The target is an HD domain-containing protein from Parafannyhessea umbonata.

Target sequence: MLTGEAIAKMVDFSAGNLHDVDHLLHVFGLAKAIAEGEGLDAETLHVIELAAVVHDIACPLCRKKYGSAPGKLQEKESAPLVREFFAGTDEPQETVERIAWVVSHHHTYEPVEGAVHRVILEADWLVNTSEGVRDGRPAPTRPAPFFATRTGLALFAAMFPPVAQ

Starting binder sequence: QDVFPSDQELMRFFNPAIADARRRNPNATWEDDLASVMRHIRERGDFSDAEADEIVALFKEYFPPGSHGDYR

Structure prediction before any mutation:
């Protein structure tokens, strides 16, 4: 499945929720930037890109079912939705299960299980933090403790530079 | 033992507490959300100390501290 096809399908799934559309595109862009900056191979980059596109797939279900989308409940609901999203596509079953696992752990900050998981956590954190800053929250002075990639740390520093004293 | 029989019942308790935190401060942090949960536990008044501790532990499990307080 081409990443552009996955984006279009996820935009359609978002049903006019423009925040969810903007968020998934932003996470996709930063996840791609981190993965390429770290020199990850093409197969791993493909998994990261698809996982970024679909990482919030459980949010609409959680809002309908629970009135909100806390991280634990998103993780509990995600895997079947990811499998359904890729059903009938050319994605190998092993790739779909890698995506389902990462999405089901994208609010699990310890332990971090490999490069795909770390890149998704870092990208999602940068985007959520930027949204909070735009909404009037103070800019952070430090990244989340799970940050470890050189590229993710460089993006943090560029996005949230120290304020002059 | 479960203080709430389901995730839906648990979220019926948490959602109003978080909404109250946001009414007090539109930029409420995770710590503000937890403080509001603790106020709602106290105001209800029918939880034992052990039940109150369990509710706080459930909040921390369902809303991890790194979640940025946006549970849309």
């Amino acid at each position: 499945m081409l990443t552009g096809e996955a984006i279009a399908k996820m935009v359609d799934f978002s049903a006019g929720n423009l925040h969810d559309v903007d968020h998934l595109l932003h996470v996709f862009g930063l996840a791609k930037a981190i993965a390429e900056g770290e020199g990850l191979d093409a197969e791993t980059l493909h998994v990261i890109e698809l996982a970024a596109v679909v990482h919030d797939i459980a949010c609409p279900l959680c809002r309908k079912k629970y009135g909100s989308a806390p991280g634990k409940l998103q993780e509990k609901e995600s895997a079947p939705l990811v499998r359904e999203f890729f059903a009938g596509t050319d994605e190998p079953q092993e790739t779909v299960e890698r995506i389902a696992w990462v999405v089901s752990h994208h609010h699990t900050y310890e332990p971090v299980e490999g490069a795909v998981h770390r890149v998704i956590l870092e990208a999602d954190w940068l985007v959520n933090t930027s949204e909070g800053v735009r909404d009037g929250r103070p800019a952070p002075t430090r990244p989340a403790p799970f940050f470890a990639t050189r590229t993710g740390l460089a993006l943090f520093a560029a996005m949230f530079p120290p304020v002059a004293q | 033992q479960d203080v709430f029989p389901s995730d839906q019942e648990l979220m019926r308790f948490f959602n109003p507490a978080i909404a109250d935190a946001r009414r007090r401060n539109p930029n409420a942090t995770w710590e503000d959300d937890l403080a509001s949960v603790m106020r709602h536990i106290r105001e209800r008044g029918d939880f034992s100390d052990a039940e109150a501790d369990e509710i706080v532990a459930l909040f921390k499990e369902y809303f991890p501290p790194g979640s940025h307080g946006d549970y849309r």

All structures and binding effects here are model predictions, and experiments might show something different.

Problem: The starting binder is the first parent. What does H68Q/G69Q do in its C-terminal loop?

Solution: Predicted binding is about the same, so the parent stays. Binder H68 hydrogen-bonds to the target's W125, T129 and R137, whereas Q68 only brushes R137. Meanwhile, Q69 settles against target N128 and binder D70 gains a hydrogen bond to target H107, which may offset the loss.

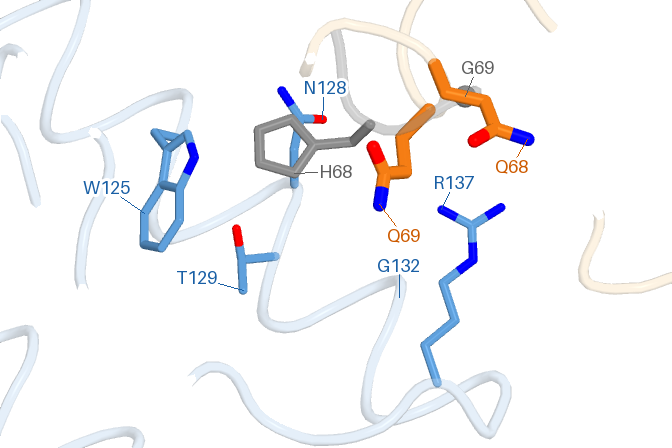
H68Q/G69Q near target W125, N128, T129 and R137, with old side chains gray, new ones orange and target residues blue. Throughout, dashed lines are the polar contacts of just the one model drawn; the text counts only contacts that most of the models share.

Problem: How does F63N/D70V/R72M, all in the same loop, compare?

Solution: Computed binding again hardly changes, and the parent is retained. N63 loses most of the phenylalanine's contact with target P70, and M72 gives up hydrogen bonds to target H19 and R63. Perhaps in compensation, V70 removes a negative charge near target E131, rests against P70 and forms a backbone hydrogen bond with target A69.

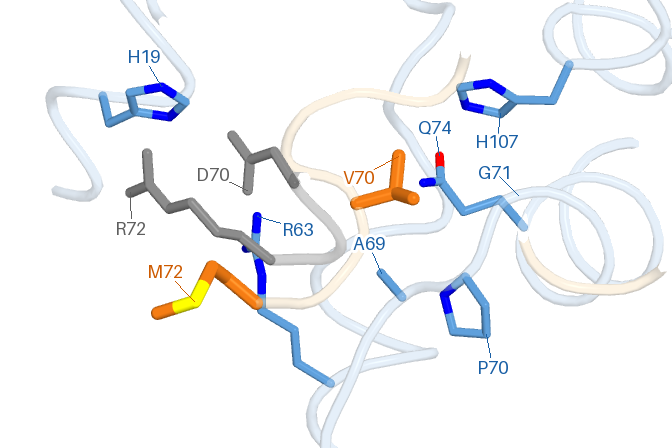
R72M and D70V near target H19, R63, A69 and P70.

Problem: What happens with D7A/N27S, in the first helix and the following loop?

Solution: The mutant is predicted to bind more weakly and is dropped. Binder D7 lies against the target's Y66 and L73 and forms a salt bridge with K76. Alanine, short and uncharged, keeps only the Y66 contact. S27 also loses the asparagine's contact with target R137, so either edit could be responsible.

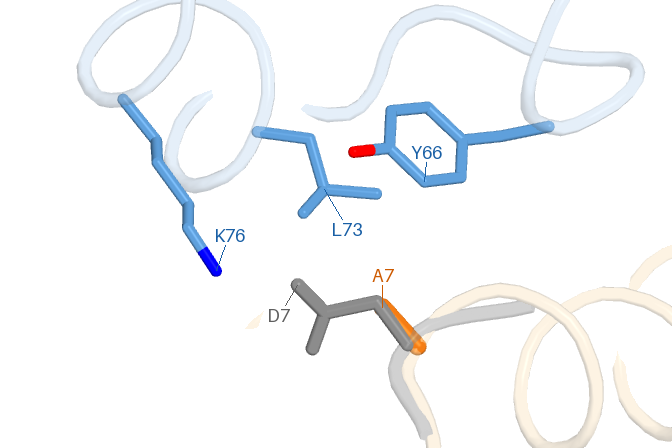
D7A beside target Y66, L73 and K76.

Problem: What about D7L/R72M?

Solution: This pair is predicted to destabilize the complex, so the parent stands. L7 touches target Y66 but loses L73 and the K76 salt bridge. M72 trades target H19 for S68, and binder E61 loses its salt bridge with target K72. Since R72M also appears in a neutral mutant, D7L is the likelier cause.

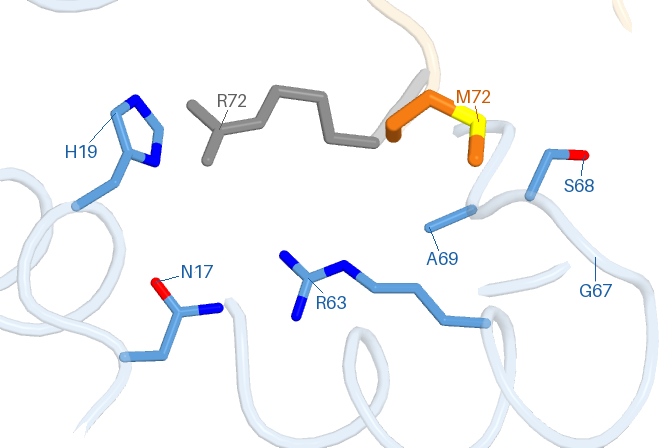
R72M near target H19, R63 and S68.

Problem: How does D7R/E61D/Y62K fare across the first and third helices?

Solution: It is computed to be strongly unfavorable and is discarded. The model cannot place this binder reliably, so its contacts are unknown. In the parent, D7 and E61 pair with the target's K76 and K72, while Y62 lies against K72 and L73. Bringing positive side chains toward these lysines plausibly causes repulsion.

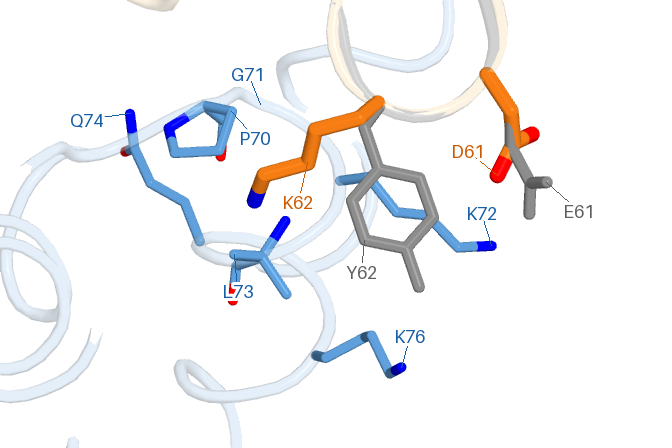
Y62K and E61D laid onto the parent's pose, near target K72, L73 and K76.

Problem: What is the effect of D7N/E61S/Y71F?

Solution: Weaker binding is predicted, and the parent remains. N7 still touches target Y66 and L73, but neither it nor S61 has the charge for a salt bridge. Binder Y62 also loses its hold on target G71 and K72. In the loop, F71 finds target W125 and N128, apparently too little to compensate.

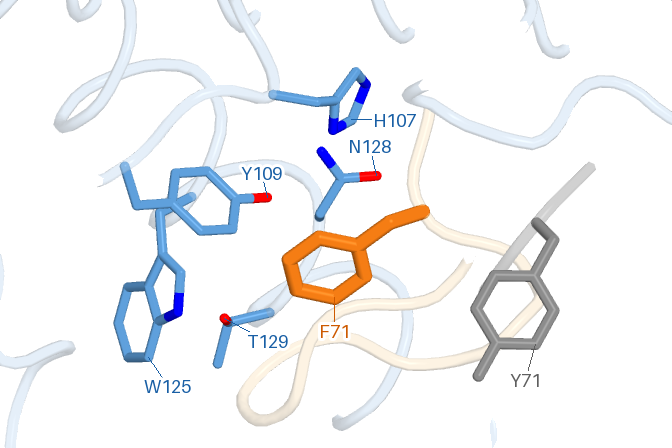
Y71F near target W125 and N128, with the old binder laid onto the new pose.

Problem: What do neighboring leucines, D7L/Q8L, do to the first helix's binding?

Solution: They are predicted to destabilize the complex severely and are not kept. Binder D7 and Q8 both lean on target Y66, which might seem a suitable partner for leucine. However, leucine cannot pair with target K76. No trustworthy arrangement emerges, so the lost charge is only a possible explanation.

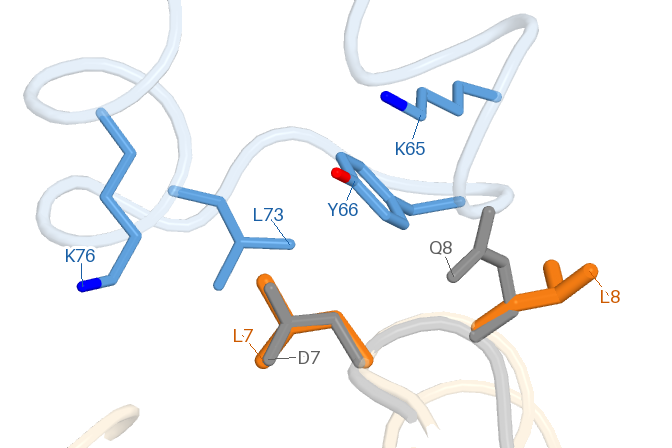
D7L/Q8L with target K65, Y66, L73 and K76.

Problem: How does the complex respond to N27K/Y62D?

Solution: The mutant is predicted to bind much more weakly and is set aside. D62 only grazes target P70, G71 and K72, losing the tyrosine's contact with L73. A negative charge near lysines seems a poor substitute for the ring. K27 leaves target R137, possibly through repulsion, and binder A28 loses its backbone hydrogen bond to that arginine.

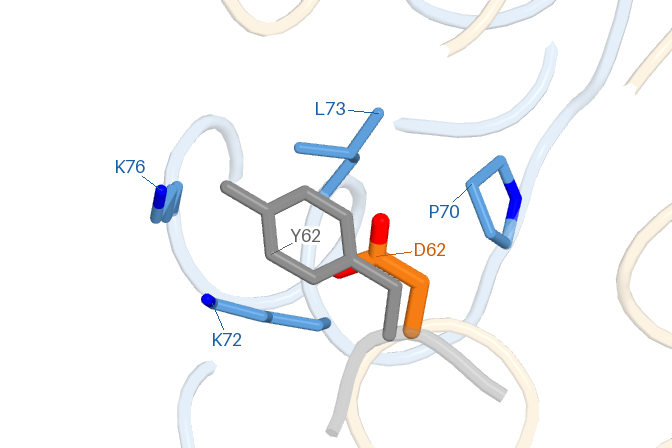
Y62D near target P70, K72, L73 and K76.

Problem: What follows from replacing two tyrosines, with Y62F/Y71L?

Solution: The pair is computed to be highly unfavorable, leaving the parent in place. F62 still lies against target K72 and L73, but its backbone hydrogen bonds to G71 and K72 disappear. L71 loses the backbone bond to target A69, and binder P64 and H68 slip off target Y109 and W125. The contacts do not reveal which edit matters more.

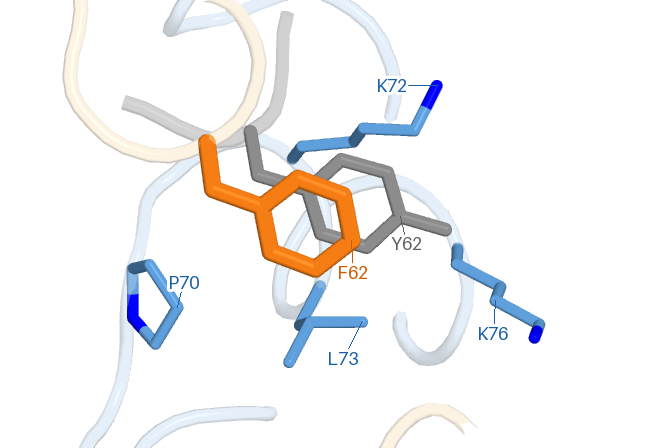
Y62F near target P70, K72, L73 and K76.

Problem: Where does N27S/Y62W/D70I leave the binder?

Solution: It is predicted to bind more weakly, so these edits are dropped. W62 keeps the contacts with target K72 and L73 but not the backbone hydrogen bonds, and binder E61 loses its salt bridge. S27 and A28 let go of target R137, while I70 gains contact with target N128. The larger ring may fit less well, though Y62W is not tested alone.

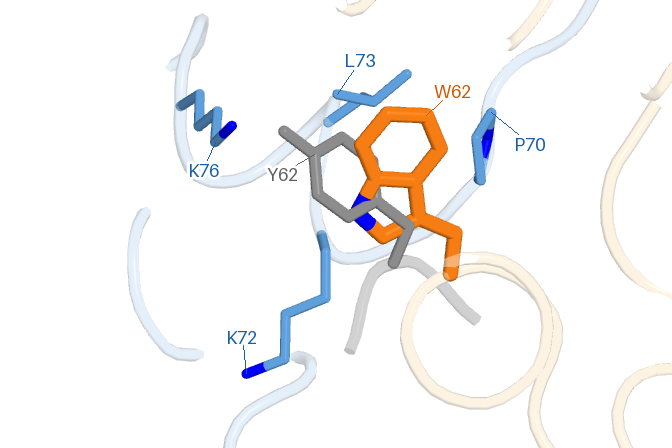
Y62W near target P70, K72, L73 and K76.

Problem: What does M11H/R22G/H68Q do?

Solution: It is predicted to destabilize the complex greatly and is discarded, with no dependable binding geometry. Binder M11 normally nestles among the target's Y66, P70 and L73, a nonpolar patch that probably suits histidine less well. R22G removes a positive charge near target R137, but glycine can also loosen the first helix. H68Q, already seen in a neutral mutant, is a less likely cause.

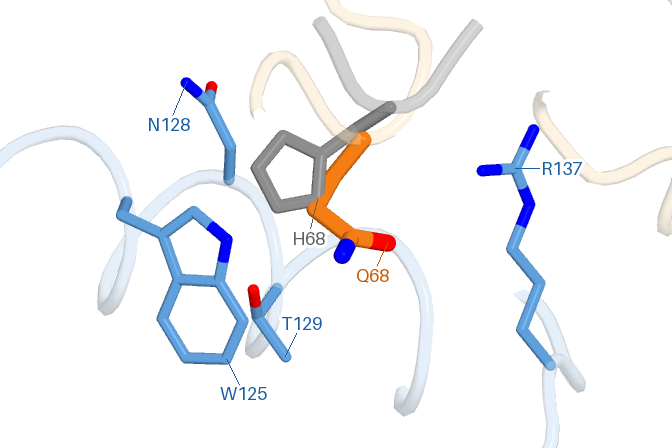
H68Q with target W125, N128, T129 and R137.

Problem: How does D7E/N27Y compare with the parent?

Solution: The computed effect is unfavorable, and the parent stays. E7 preserves the contacts with target Y66 and L73 and the K76 salt bridge. Y27 spreads over target D135, G136 and R137 and adds hydrogen bonds, while binder H68 loses its backbone bond to R137. These contacts do not readily explain the decline.

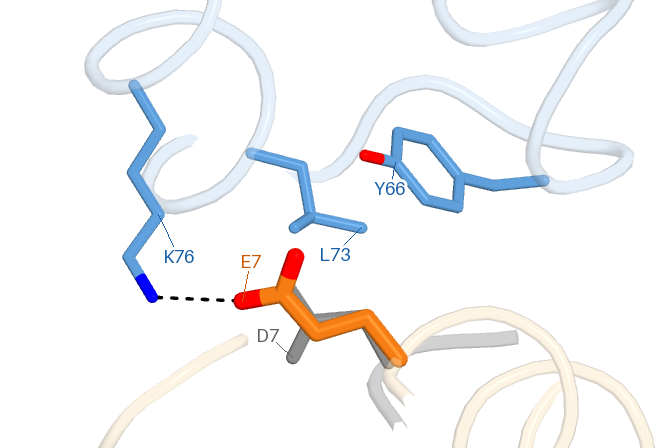
D7E beside target Y66, L73 and K76.

Problem: What happens to the first helix's interface with D7M/Q8N?

Solution: Much weaker binding is predicted, and the mutant is dropped. Methionine cannot form the salt bridge to target K76, and the shorter asparagine may not reach target Y66. Both explanations are tentative because the binder's position is uncertain.

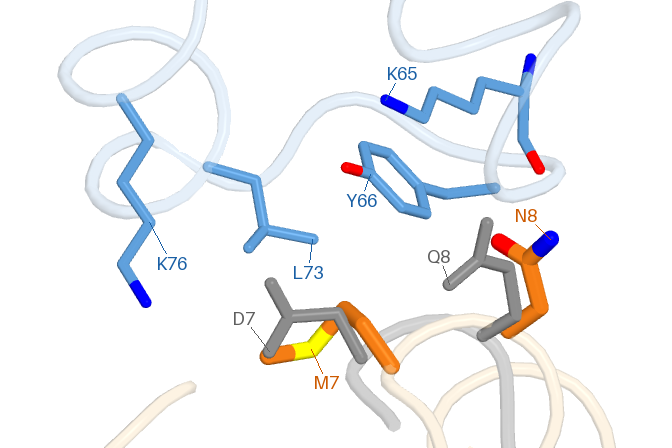
D7M/Q8N with target K65, Y66, L73 and K76.

Problem: And M11N/N27D?

Solution: This mutant is computed to be very unfavorable and is not retained. D27 could in principle attract target R137, but the model finds no convincing placement. N11 puts a small polar group where methionine covers target Y66, P70 and L73. As with histidine, losing that nonpolar cover is a plausible cause.

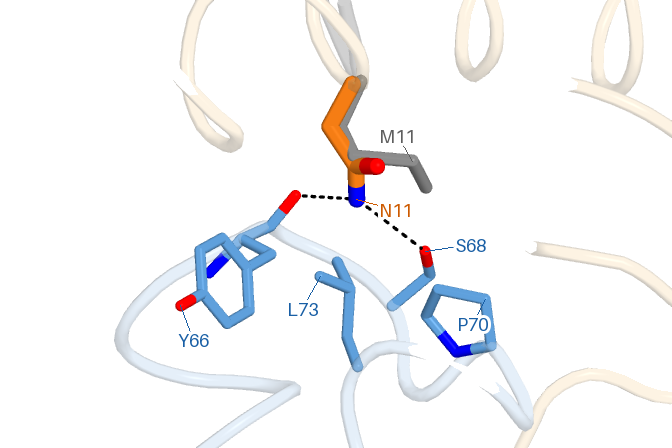
M11N with target Y66, S68, P70 and L73.

Problem: What does G66A/D70G/Y71Q do in the C-terminal loop?

Solution: The mutant is predicted to bind more tightly and becomes the parent. A66 rests against target Y109, which glycine only skims. G70 removes the negative charge near target E131, and Q71 sits lightly by target A69 and P70, without the tyrosine's backbone bond.

The loop also rearranges. Binder S67 meets target H107, H68 leaves target W125 and hydrogen-bonds to R137 through its side chain, and R72 now forms salt bridges with target D20 and D56. Less repulsion and a freer backbone may both help, but no single edit can be credited.

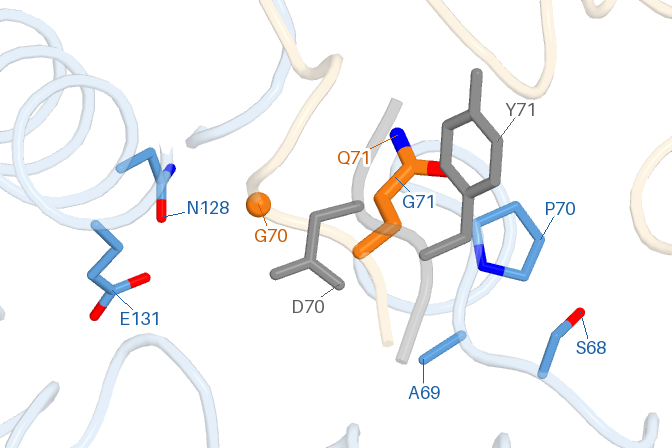
Y71Q and D70G near target A69, P70, N128 and E131.

Problem: From this parent, what does P5E/A66G/Q71H do?

Solution: It is predicted to destabilize the complex, so the parent holds. Binder position 5 has no lasting target contact as either residue. G66 gives up the close fit against target Y109, and H71 drifts away from target A69 and P70. This fits a useful role for the A66 methyl group without isolating it.

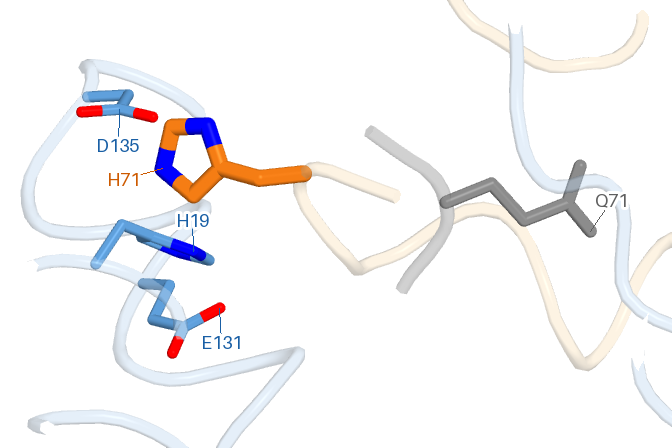
Q71H with target H19, E131 and D135, the old binder laid onto the new pose.

Problem: How does D7E/E61N/G70S fare?

Solution: Predicted binding is far weaker, and the edits are discarded. E7 keeps the salt bridge with target K76, but neutral N61 loses the one with K72. Binder Y62 loses hydrogen bonds to target G71 and K76. S70 makes only glancing contacts, including target H107 and N128, and may restrict a backbone shape that glycine allows.

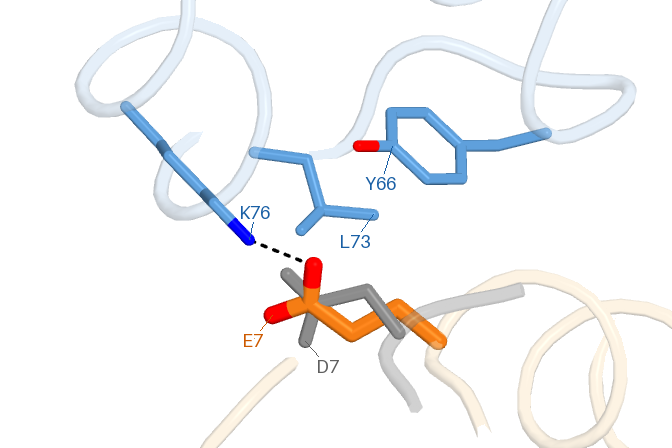
D7E beside target Y66, L73 and K76.

Problem: What is the effect of the loop edits A28M/R72E?

Solution: The pair is predicted to destabilize the complex sharply and is dropped. Binder R72 lies against target H19 and pairs with D20 and D56. E72 loses those salt bridges and sits loosely near target D56 and D124, where its negative charge is probably repelled. M28 also loses the backbone hydrogen bond to target R137.

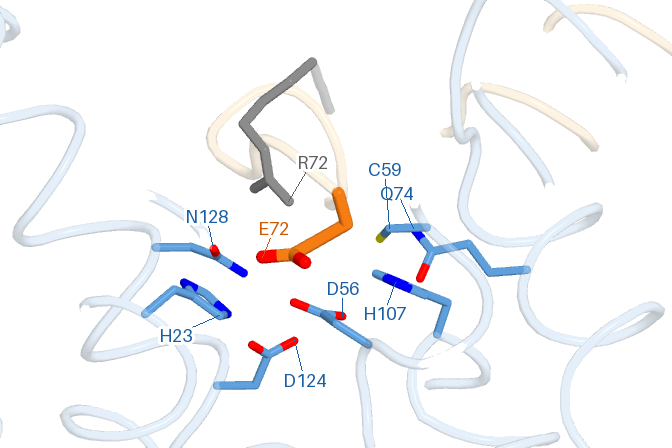
R72E near target H23, D56 and D124, with the old binder laid onto the new pose.

Problem: What does S67D/R72H do?

Solution: It is predicted to stabilize the complex, and both edits are kept. Where serine simply touches target H107, D67 hydrogen-bonds to both H107 and Y109. H72 trades the arginine's salt bridges for hydrogen bonds to target H19, D20 and D56, nestles against H23, and bonds through its backbone to H107 and N128.

Histidine can both donate and accept hydrogen bonds, which may suit this polar pocket, and the arginine's like-charge approach to target R63 is gone. The two edits' contributions cannot be separated.

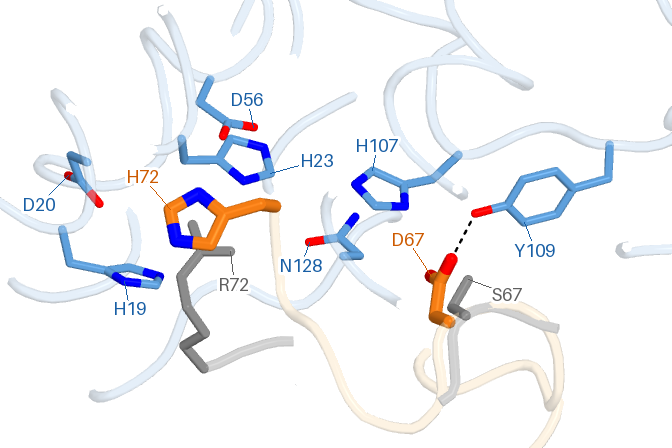
R72H and S67D among target H19, D20, H23, D56, H107 and Y109, with the old binder laid onto the new pose.

This last mutant is the best overall. It carries G66A/S67D/D70G/Y71Q/R72H, has a confidently modelled interface and is predicted to bind much more tightly than the starting binder.

Final sequence: QDVFPSDQELMRFFNPAIADARRRNPNATWEDDLASVMRHIRERGDFSDAEADEIVALFKEYFPPADHGGQH

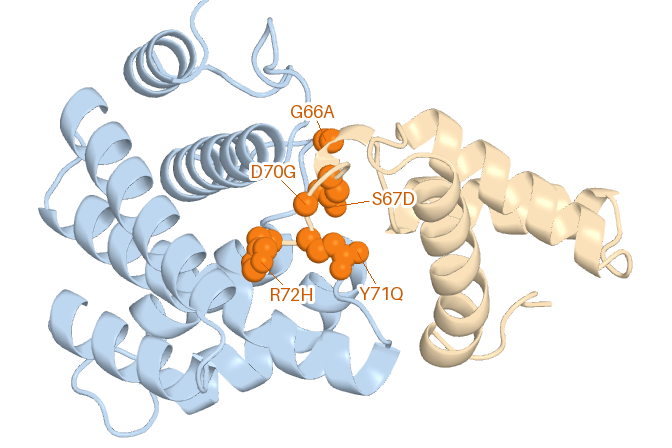
The final complex, with the target pale blue, the binder pale orange and side chains that differ from the start as orange spheres.

For this target, the predictions favor keeping the binder's helical contacts: aspartate at 7 and glutamate at 61 for target K76 and K72, nonpolar methionine at 11 for the Y66, P70 and L73 patch, and tyrosine at 62 against K72 and L73. Binder Q8 and N15 add contacts around target Y66, and the backbone of A28 holds target R137. Every mutant altering 7, 11, 61 or 62 is computed to be unfavorable, even with conservative replacements, although each carries more than one edit.

In the binder's C-terminal loop, the predictions favor alanine at 66 against target Y109, aspartate at 67 for H107 and Y109, glycine at 70 followed by glutamine, and histidine at 72 in the pocket of target H19, D20, H23 and D56. They argue against positive charges facing the target's lysines, polar replacements for binder M11, and acidic side chains near target E131 or the pocket's aspartates.